The binder covered a surface of the Streptomyces DUF5133 domain-containing protein made up of the N-terminal loop and two helical stretches. Aliphatic side chains and a tyrosine offered nonpolar contact there, alongside charged groups and the exposed backbone of the loop.

Target sequence: MLMAHPAVLTKLIEEYDALSKLDAHNGTPAVRQRLADVAYTLCVSTGTKDVDAALVAARHQLPGARPEDDSLLTA

Starting 81-residue minibinder: SKELKRLKKILKYIQKAIKKPTKKSFKKAAKVMYKLGDNGAIEYFAEILEYYVKKGADPEEIREFLEPVSDFVIRKIKQAQ

Predicted complex (target, then binder):
């Protein structure tokens, strides 16, 4: 299984968050396209099918990530 | 156009690496992607590809990573036409 690139994942998460806020506030075709590109890159780099799963996977792979399991807990 | 020409060259080297998944071909693809990627996702993919080569990842797994990267570039070419 390929390991994720920590620095790239950090940049992708930050860009996704910024673009999501921009899209929610004032979406344009350019913003939507960039958001889709970043989402696709996140999915490819984490081996997941959708961006929500990609974000979870990316956060678990980053340095300093909490050593929690993502199978669910009691909550 | 200049964008279409860049994207086609990027695709050429990605597909060469998919056909011949070797350290040499991966490094060449990454270099072309960095040089011609302009902005955004292609440069991220180049960083990831270099990282996998540096870590000594299995070439077959790197080839598998390159398939969706190739698909992305193909879509960009279609959008640029």
């Amino acid at each position: 299984m390929l390991m994720a690139h920590p620095a790239v994942l950090t940049k992708l998460i930050e860009e996704y968050d910024a673009l999501s806020k921009l899209d929610a506030h004032n979406g344009t075709p350019a913003v939507r396209q960039r958001l889709a590109d970043v989402a696709y890159t996140l999915c490819v780099s984490t081996g997941t099918k959708d961006v929500d799963a990609a974000l979870v996977a990316a956060r678990h792979q980053l340095p300093g990530a909490r050593p929690e399991d993502d199978s669910l807990l009691t909550a | 156009s200049k964008e279409l020409k860049r994207l086609k060259k990027i695709l050429k080297y990605i597909q060469k690496a998919i056909k011949k998944p070797t350290k040499k071909s991966f490094k060449k693809a990454a270099k072309v992607m960095y040089k011609l990627g302009d902005n955004g996702a292609i440069e991220y993919f180049a960083e990831i590809l270099e990282y996998y080569v540096k870590k000594g990842a299995d070439p077959e797994e790197i080839r598998e990573f390159l398939e969706p990267v190739s698909d992305f570039v193909i879509r960009k070419i279609k959008q640029a036409q």

All structures and binding effects described here were computed, not measured.

The binder's third helix lay against the target's N-terminal loop, Val8, Lys11 and Leu12, while its fourth ran past target Asp37, Tyr40 and Val44. Each variant introduced binder mutations into the parent sequence, meaning the best design up to that point.

## Variant 1: position 61

The mutation p.Glu61Asp left predicted binding essentially unchanged. Binder Glu61, on helix 4, had touched target Met1 and Leu2 and hydrogen-bonded to the Met1 backbone. The shorter aspartate reached only Leu2, suggesting that this bond mattered little. The parent sequence stood.

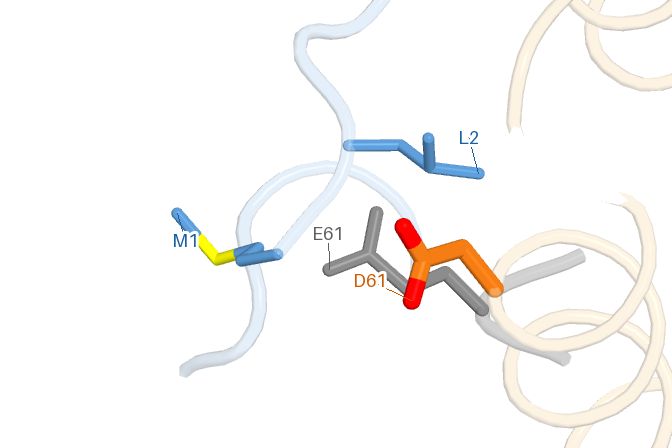
The p.Glu61Asp site, with the old side chain gray, the new one orange, and target Met1 and Leu2 blue. Only one of the repeated predictions is pictured each time, with dashes for its possible hydrogen bonds; the text goes by what most predictions agree on, which may be fewer bonds.

## Variant 2: positions 41 and 55

The pair p.Ala41Met/p.Lys55Arg was predicted to improve binding and was carried forward. On helix 3, alanine had only grazed target Asp37 and Thr41, whereas methionine rested against both and against Val38. Neither residue at binder position 55 made lasting contact. The longer nonpolar side chain plausibly outweighed the hydrogen bonds lost by binder Tyr51 and Glu61, although the mutations were not separated.

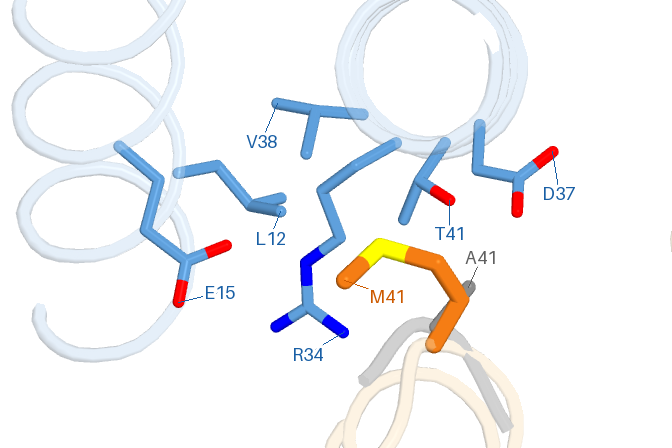
The p.Ala41Met mutation beside target Asp37, Val38 and Thr41.

## Variant 3: position 48

By the score, p.Ile48Leu was level with the parent sequence, which was retained. Isoleucine had contacted target Val8, and leucine added Ala4 and Ser45. Elsewhere, contacts were both gained and lost. Broader nonpolar contact here apparently offered no net advantage.

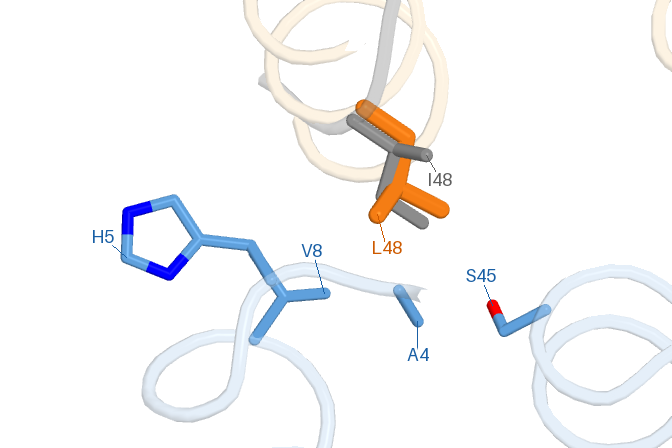
The p.Ile48Leu site with target Ala4, His5, Val8 and Ser45.

## Variant 4: position 45

Expected affinity hardly moved with p.Phe45Leu, and it was not adopted. Leucine preserved the ring's contacts with target Thr41 and Val44 but lost Tyr40. New contacts from binder Ile48 and Tyr51 to the target's N-terminal loop may have compensated.

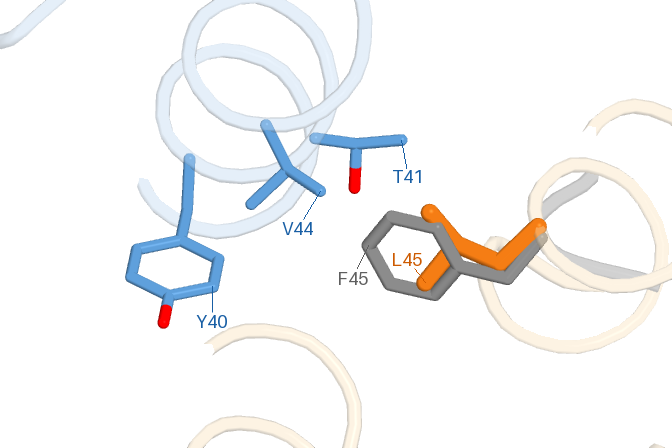
The p.Phe45Leu mutation near target Tyr40, Thr41 and Val44.

## Variant 5: positions 41 and 55

Together, p.Met41Asn/p.Arg55Lys were expected to reduce affinity and were discarded. Asparagine still met target Asp37 and hydrogen-bonded to Thr41, but gave up Val38. Since binder position 55 remained disengaged, the likelier cause was that a short polar group replaced methionine's nonpolar surface poorly.

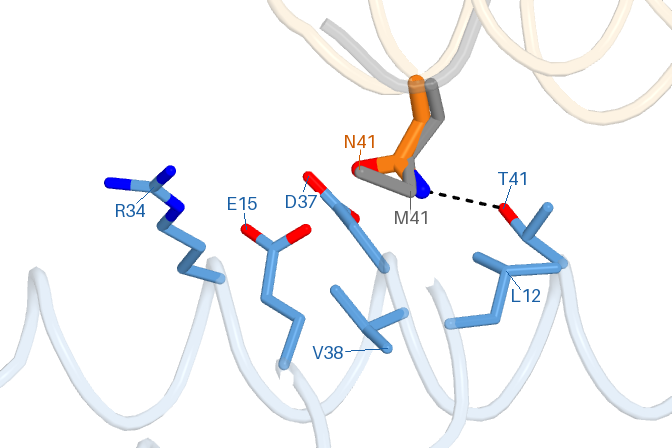
The p.Met41Asn site alongside target Asp37, Val38 and Thr41.

## Variant 6: position 72

The mutation p.Phe72Leu was predicted to impair binding severely, so phenylalanine stayed. Its ring, on helix 4, had spanned target Asp37 and Tyr40. Leucine touched only Tyr40, and binder Phe45 lost its own contact with that tyrosine. A broad aromatic face probably helped hold this patch together.

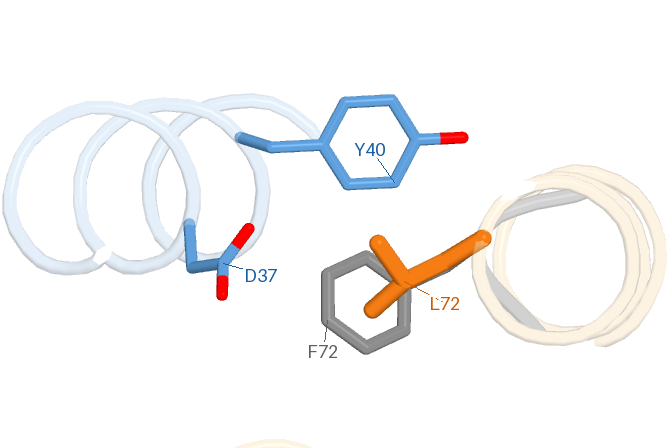
The p.Phe72Leu mutation with target Asp37 and Tyr40.

## Variant 7: positions 51 and 69

The combination p.Tyr51Leu/p.Val69Ile was far inferior by the score and was dropped. Binder Tyr51 had lain against target His5 and Pro6, while leucine kept only His5. Binder Val69 had brushed target Val44, but isoleucine found no persistent partner. Aromatic rings sit well against proline, which could explain the loss, though an effect of binder Ile69 could not be excluded.

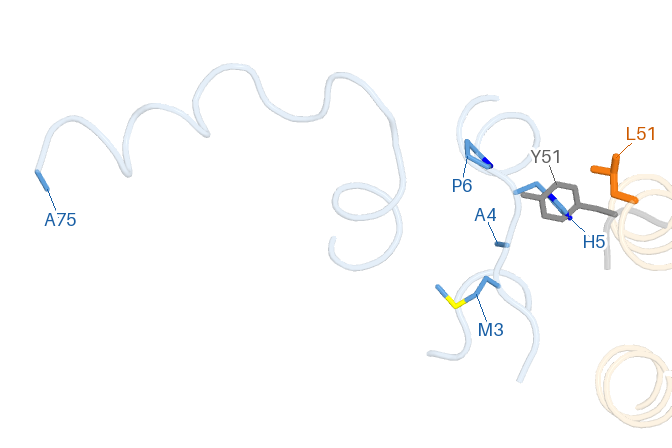
The p.Tyr51Leu site with target Met3, Ala4, His5 and Pro6.

## Variant 8: positions 44 and 47

Expected affinity was sharply reduced by p.Tyr44Phe/p.Glu47Lys, and neither was kept. Phenylalanine still contacted target Lys11 and Leu12, but lost Val8 and, lacking a hydroxyl, the hydrogen bond to Glu15. Binder Lys47 scarcely reached target Val8, which glutamate had contacted, and its positive charge may have repelled target Lys11. Either mutation could have been responsible.

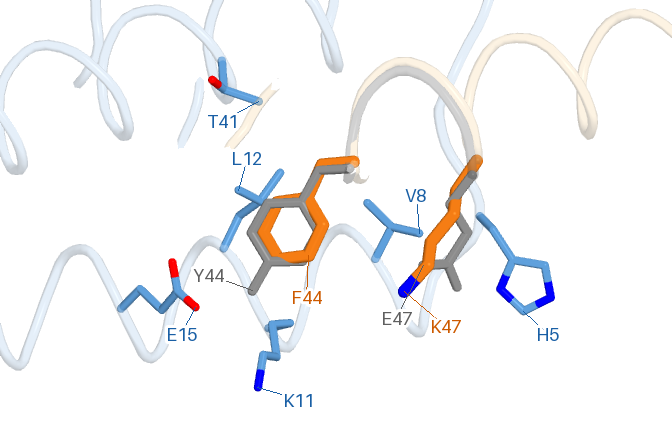
The p.Tyr44Phe/p.Glu47Lys pair with target Val8, Lys11, Leu12 and Glu15.

## Variant 9: positions 41 and 57

With p.Met41His/p.Ala57Tyr, binding was predicted to be greatly impaired, and the parent sequence remained. Histidine kept contact with target Asp37 and Val38 and hydrogen-bonded to Glu15 and Thr41, while Tyr57, in a binder loop, settled against target Leu2. However, binder Phe45 lost target Tyr40, and binder Tyr51 lost target Pro6. These contacts did not readily explain so large a penalty.

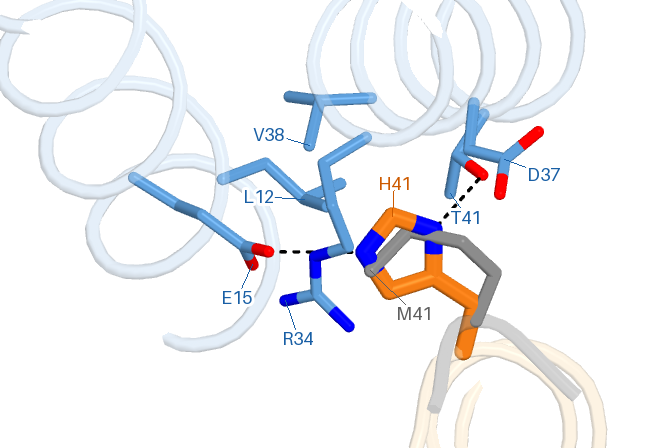
The p.Met41His mutation among target Glu15, Asp37, Val38 and Thr41.

## Variant 10: position 55

The truncation p.Arg55Ala made no appreciable difference to predicted binding, and arginine was retained. Neither side chain engaged the target consistently, which supported the inference that binder Met41 had supplied the gain in variant 2.

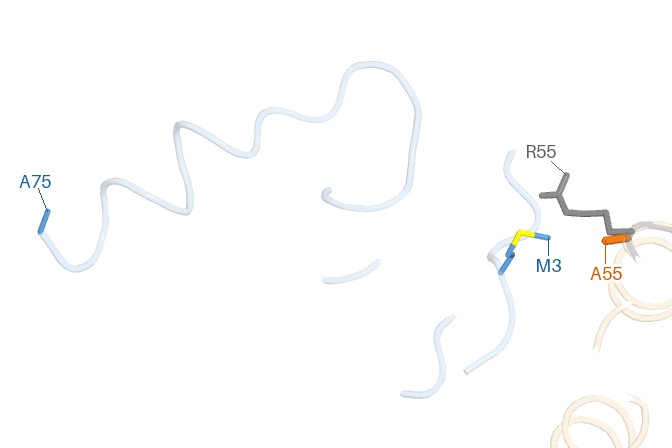
The p.Arg55Ala site with target Met3 and Ala75.

## Variant 11: position 61

Tried on the current parent sequence, p.Glu61Asp was again neutral by the score and was left behind. Glutamate by now only skimmed target Met1 and Leu2, and aspartate's firmer contact with Leu2 seemed to add little.

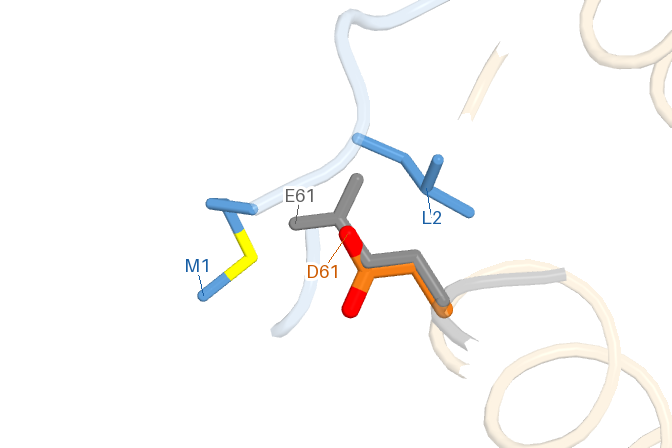
The p.Glu61Asp mutation next to target Met1 and Leu2.

## Variant 12: position 48

The mutation p.Ile48Asn was expected to enhance affinity and entered the parent sequence. In place of isoleucine's contact with target Val8, asparagine met Ala4 and hydrogen-bonded to Ser45 and the His5 backbone. Binder Tyr52, Glu61 and Phe65 also gained contacts with the target's N-terminal loop. Leucine had reached this site without benefit, so a compact amide able to satisfy its polar groups probably made the difference.

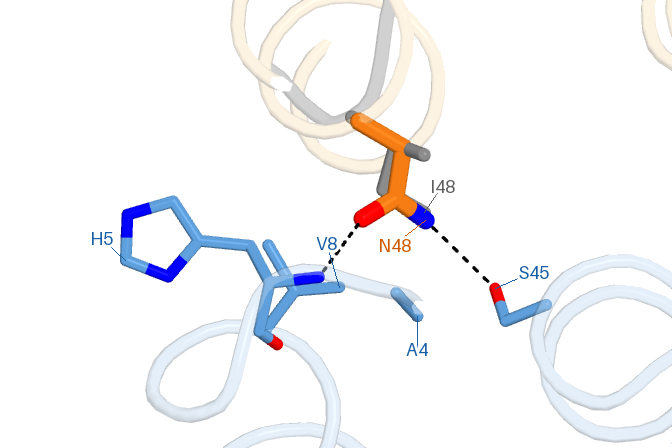
The p.Ile48Asn site with target Ala4, His5, Val8 and Ser45.

## Variant 13: positions 52 and 61

Predicted binding stayed about the same with p.Tyr52Asn/p.Glu61Asp, which was not carried forward. Asparagine kept target Leu2, exchanged Ala4 for Met3 and hydrogen-bonded to the Met3 backbone. Binder Arg55 now engaged target Met1 and Met3. Aspartate preserved the bond to target Met1 but lost Leu2, so gains and losses may have cancelled.

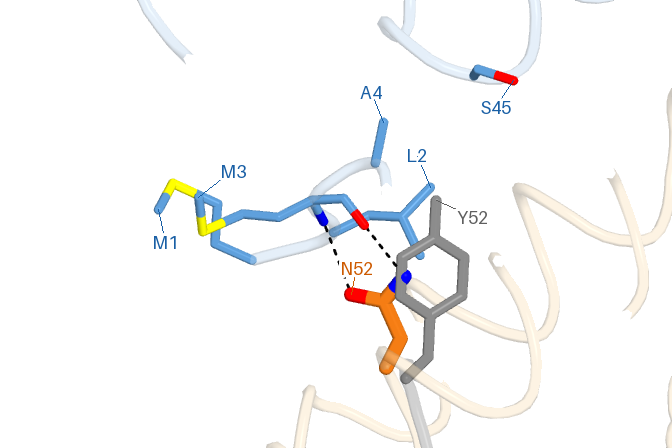
The p.Tyr52Asn mutation beside target Met1, Leu2, Met3 and Ala4.

## Variant 14: positions 52 and 65

The combination p.Tyr52Asn/p.Phe65Arg was superior by the score and became the parent sequence. Binder Asn52 and Arg55 again bonded to the target backbone at Met3 and Met1, respectively. Binder Arg65 retained phenylalanine's contacts with target Leu2 and Val44 and added a hydrogen bond to the Val44 backbone, as its long stem and polar tip allowed. Comparison with variant 13 pointed toward this arginine, but it was never tested alone.

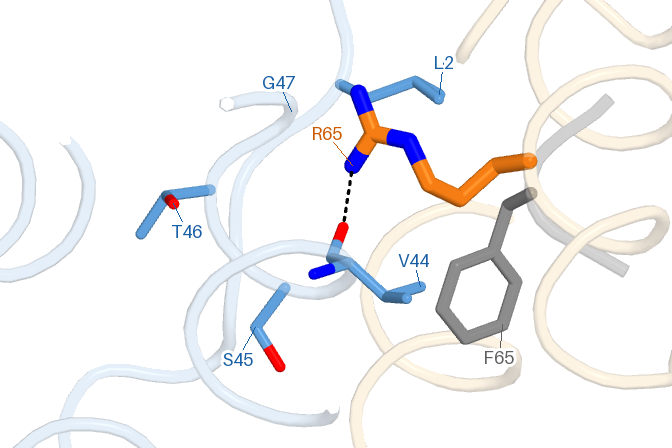
The p.Phe65Arg site with target Leu2, Val44 and Ser45.

## Variant 15: positions 48 and 79

The pair p.Asn48Gln/p.Gln79Val was predicted to impair binding and was set aside. Glutamine preserved the hydrogen bonds to target His5 and Ser45 and also reached Val8, while valine lost a marginal contact with target Gln33. The contacts gave no clear explanation. The longer amide may have been costlier to order, or valine may have suited helix 4 poorly.

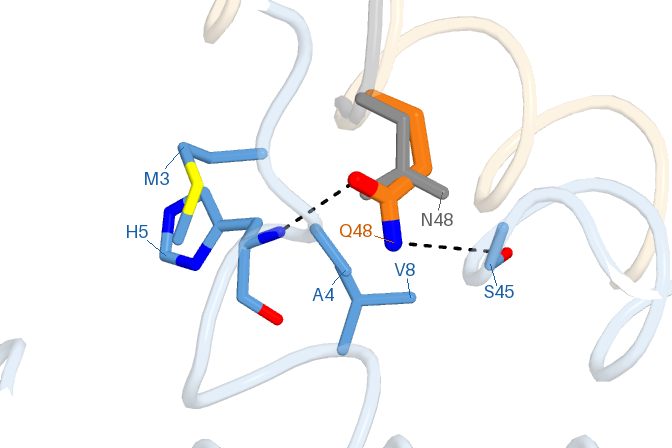
The p.Asn48Gln mutation near target Ala4, His5, Val8 and Ser45.

## Variant 16: positions 41 and 76

By the score, p.Met41Thr/p.Lys76Arg was inferior, so the parent sequence held. Threonine lost target Asp37 and Val38 and only grazed the target's Thr41. Because binder Arg76 maintained lysine's salt bridge to target Asp37, the loss of methionine's reach was the more probable cause.

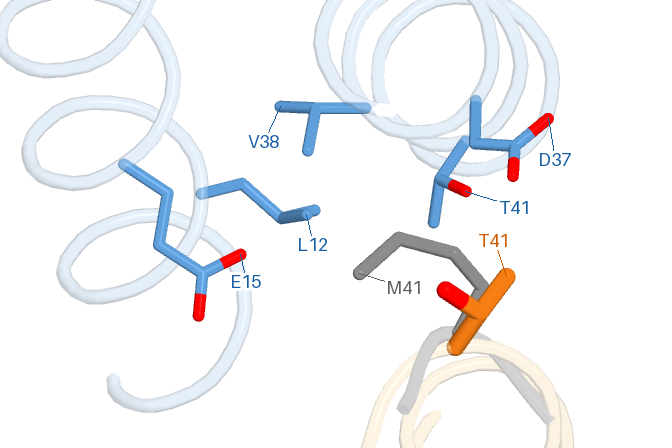
The p.Met41Thr site with target Asp37, Val38 and Thr41.

## What the predictions favored

The best design was variant 14, carrying p.Ala41Met/p.Ile48Asn/p.Tyr52Asn/p.Lys55Arg/p.Phe65Arg. It was far superior to the start by the score, and its interface was modelled with confidence.

Final sequence: SKELKRLKKILKYIQKAIKKPTKKSFKKAAKVMYKLGDNGMIEYFAENLEYNVKRGADPEEIRERLEPVSDFVIRKIKQAQ

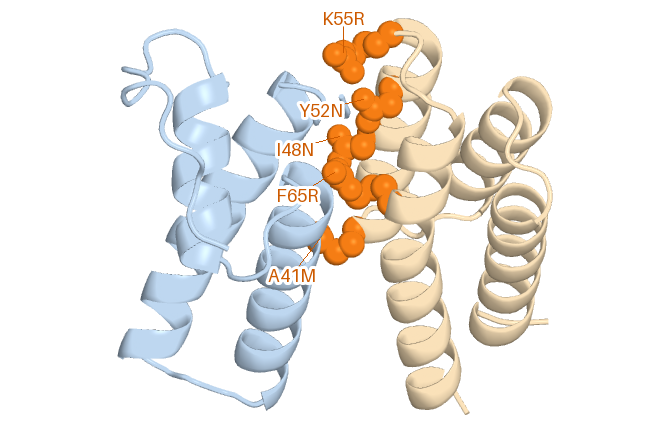
The final complex, with the target pale blue, the binder pale orange and side chains that differ from the start as orange spheres.

Against the target's helices, the predictions favored large binder side chains: a flexible, nonpolar Met41 over target Asp37, Val38 and Thr41, an aromatic Phe72 across target Asp37 and Tyr40, and Tyr44 with its hydroxyl on target Glu15. Binder Lys76 supplied a salt bridge to target Asp37, and binder position 45 accepted phenylalanine or leucine.

Around the target's N-terminal loop, they favored hydrogen bonds to the backbone, most clearly from a short amide at binder position 48. Binder Asn52, Arg55 and Arg65 extended that network, with Tyr51 covering target His5 and Pro6. Either acidic residue served at binder position 61.

The clearest change to avoid was replacing the ring of binder Phe72 with leucine. Paired mutations also argued, less directly, against polar residues at binder position 41, glutamine at 48, lysine at 47 and the loss of tyrosine at 44 or 51.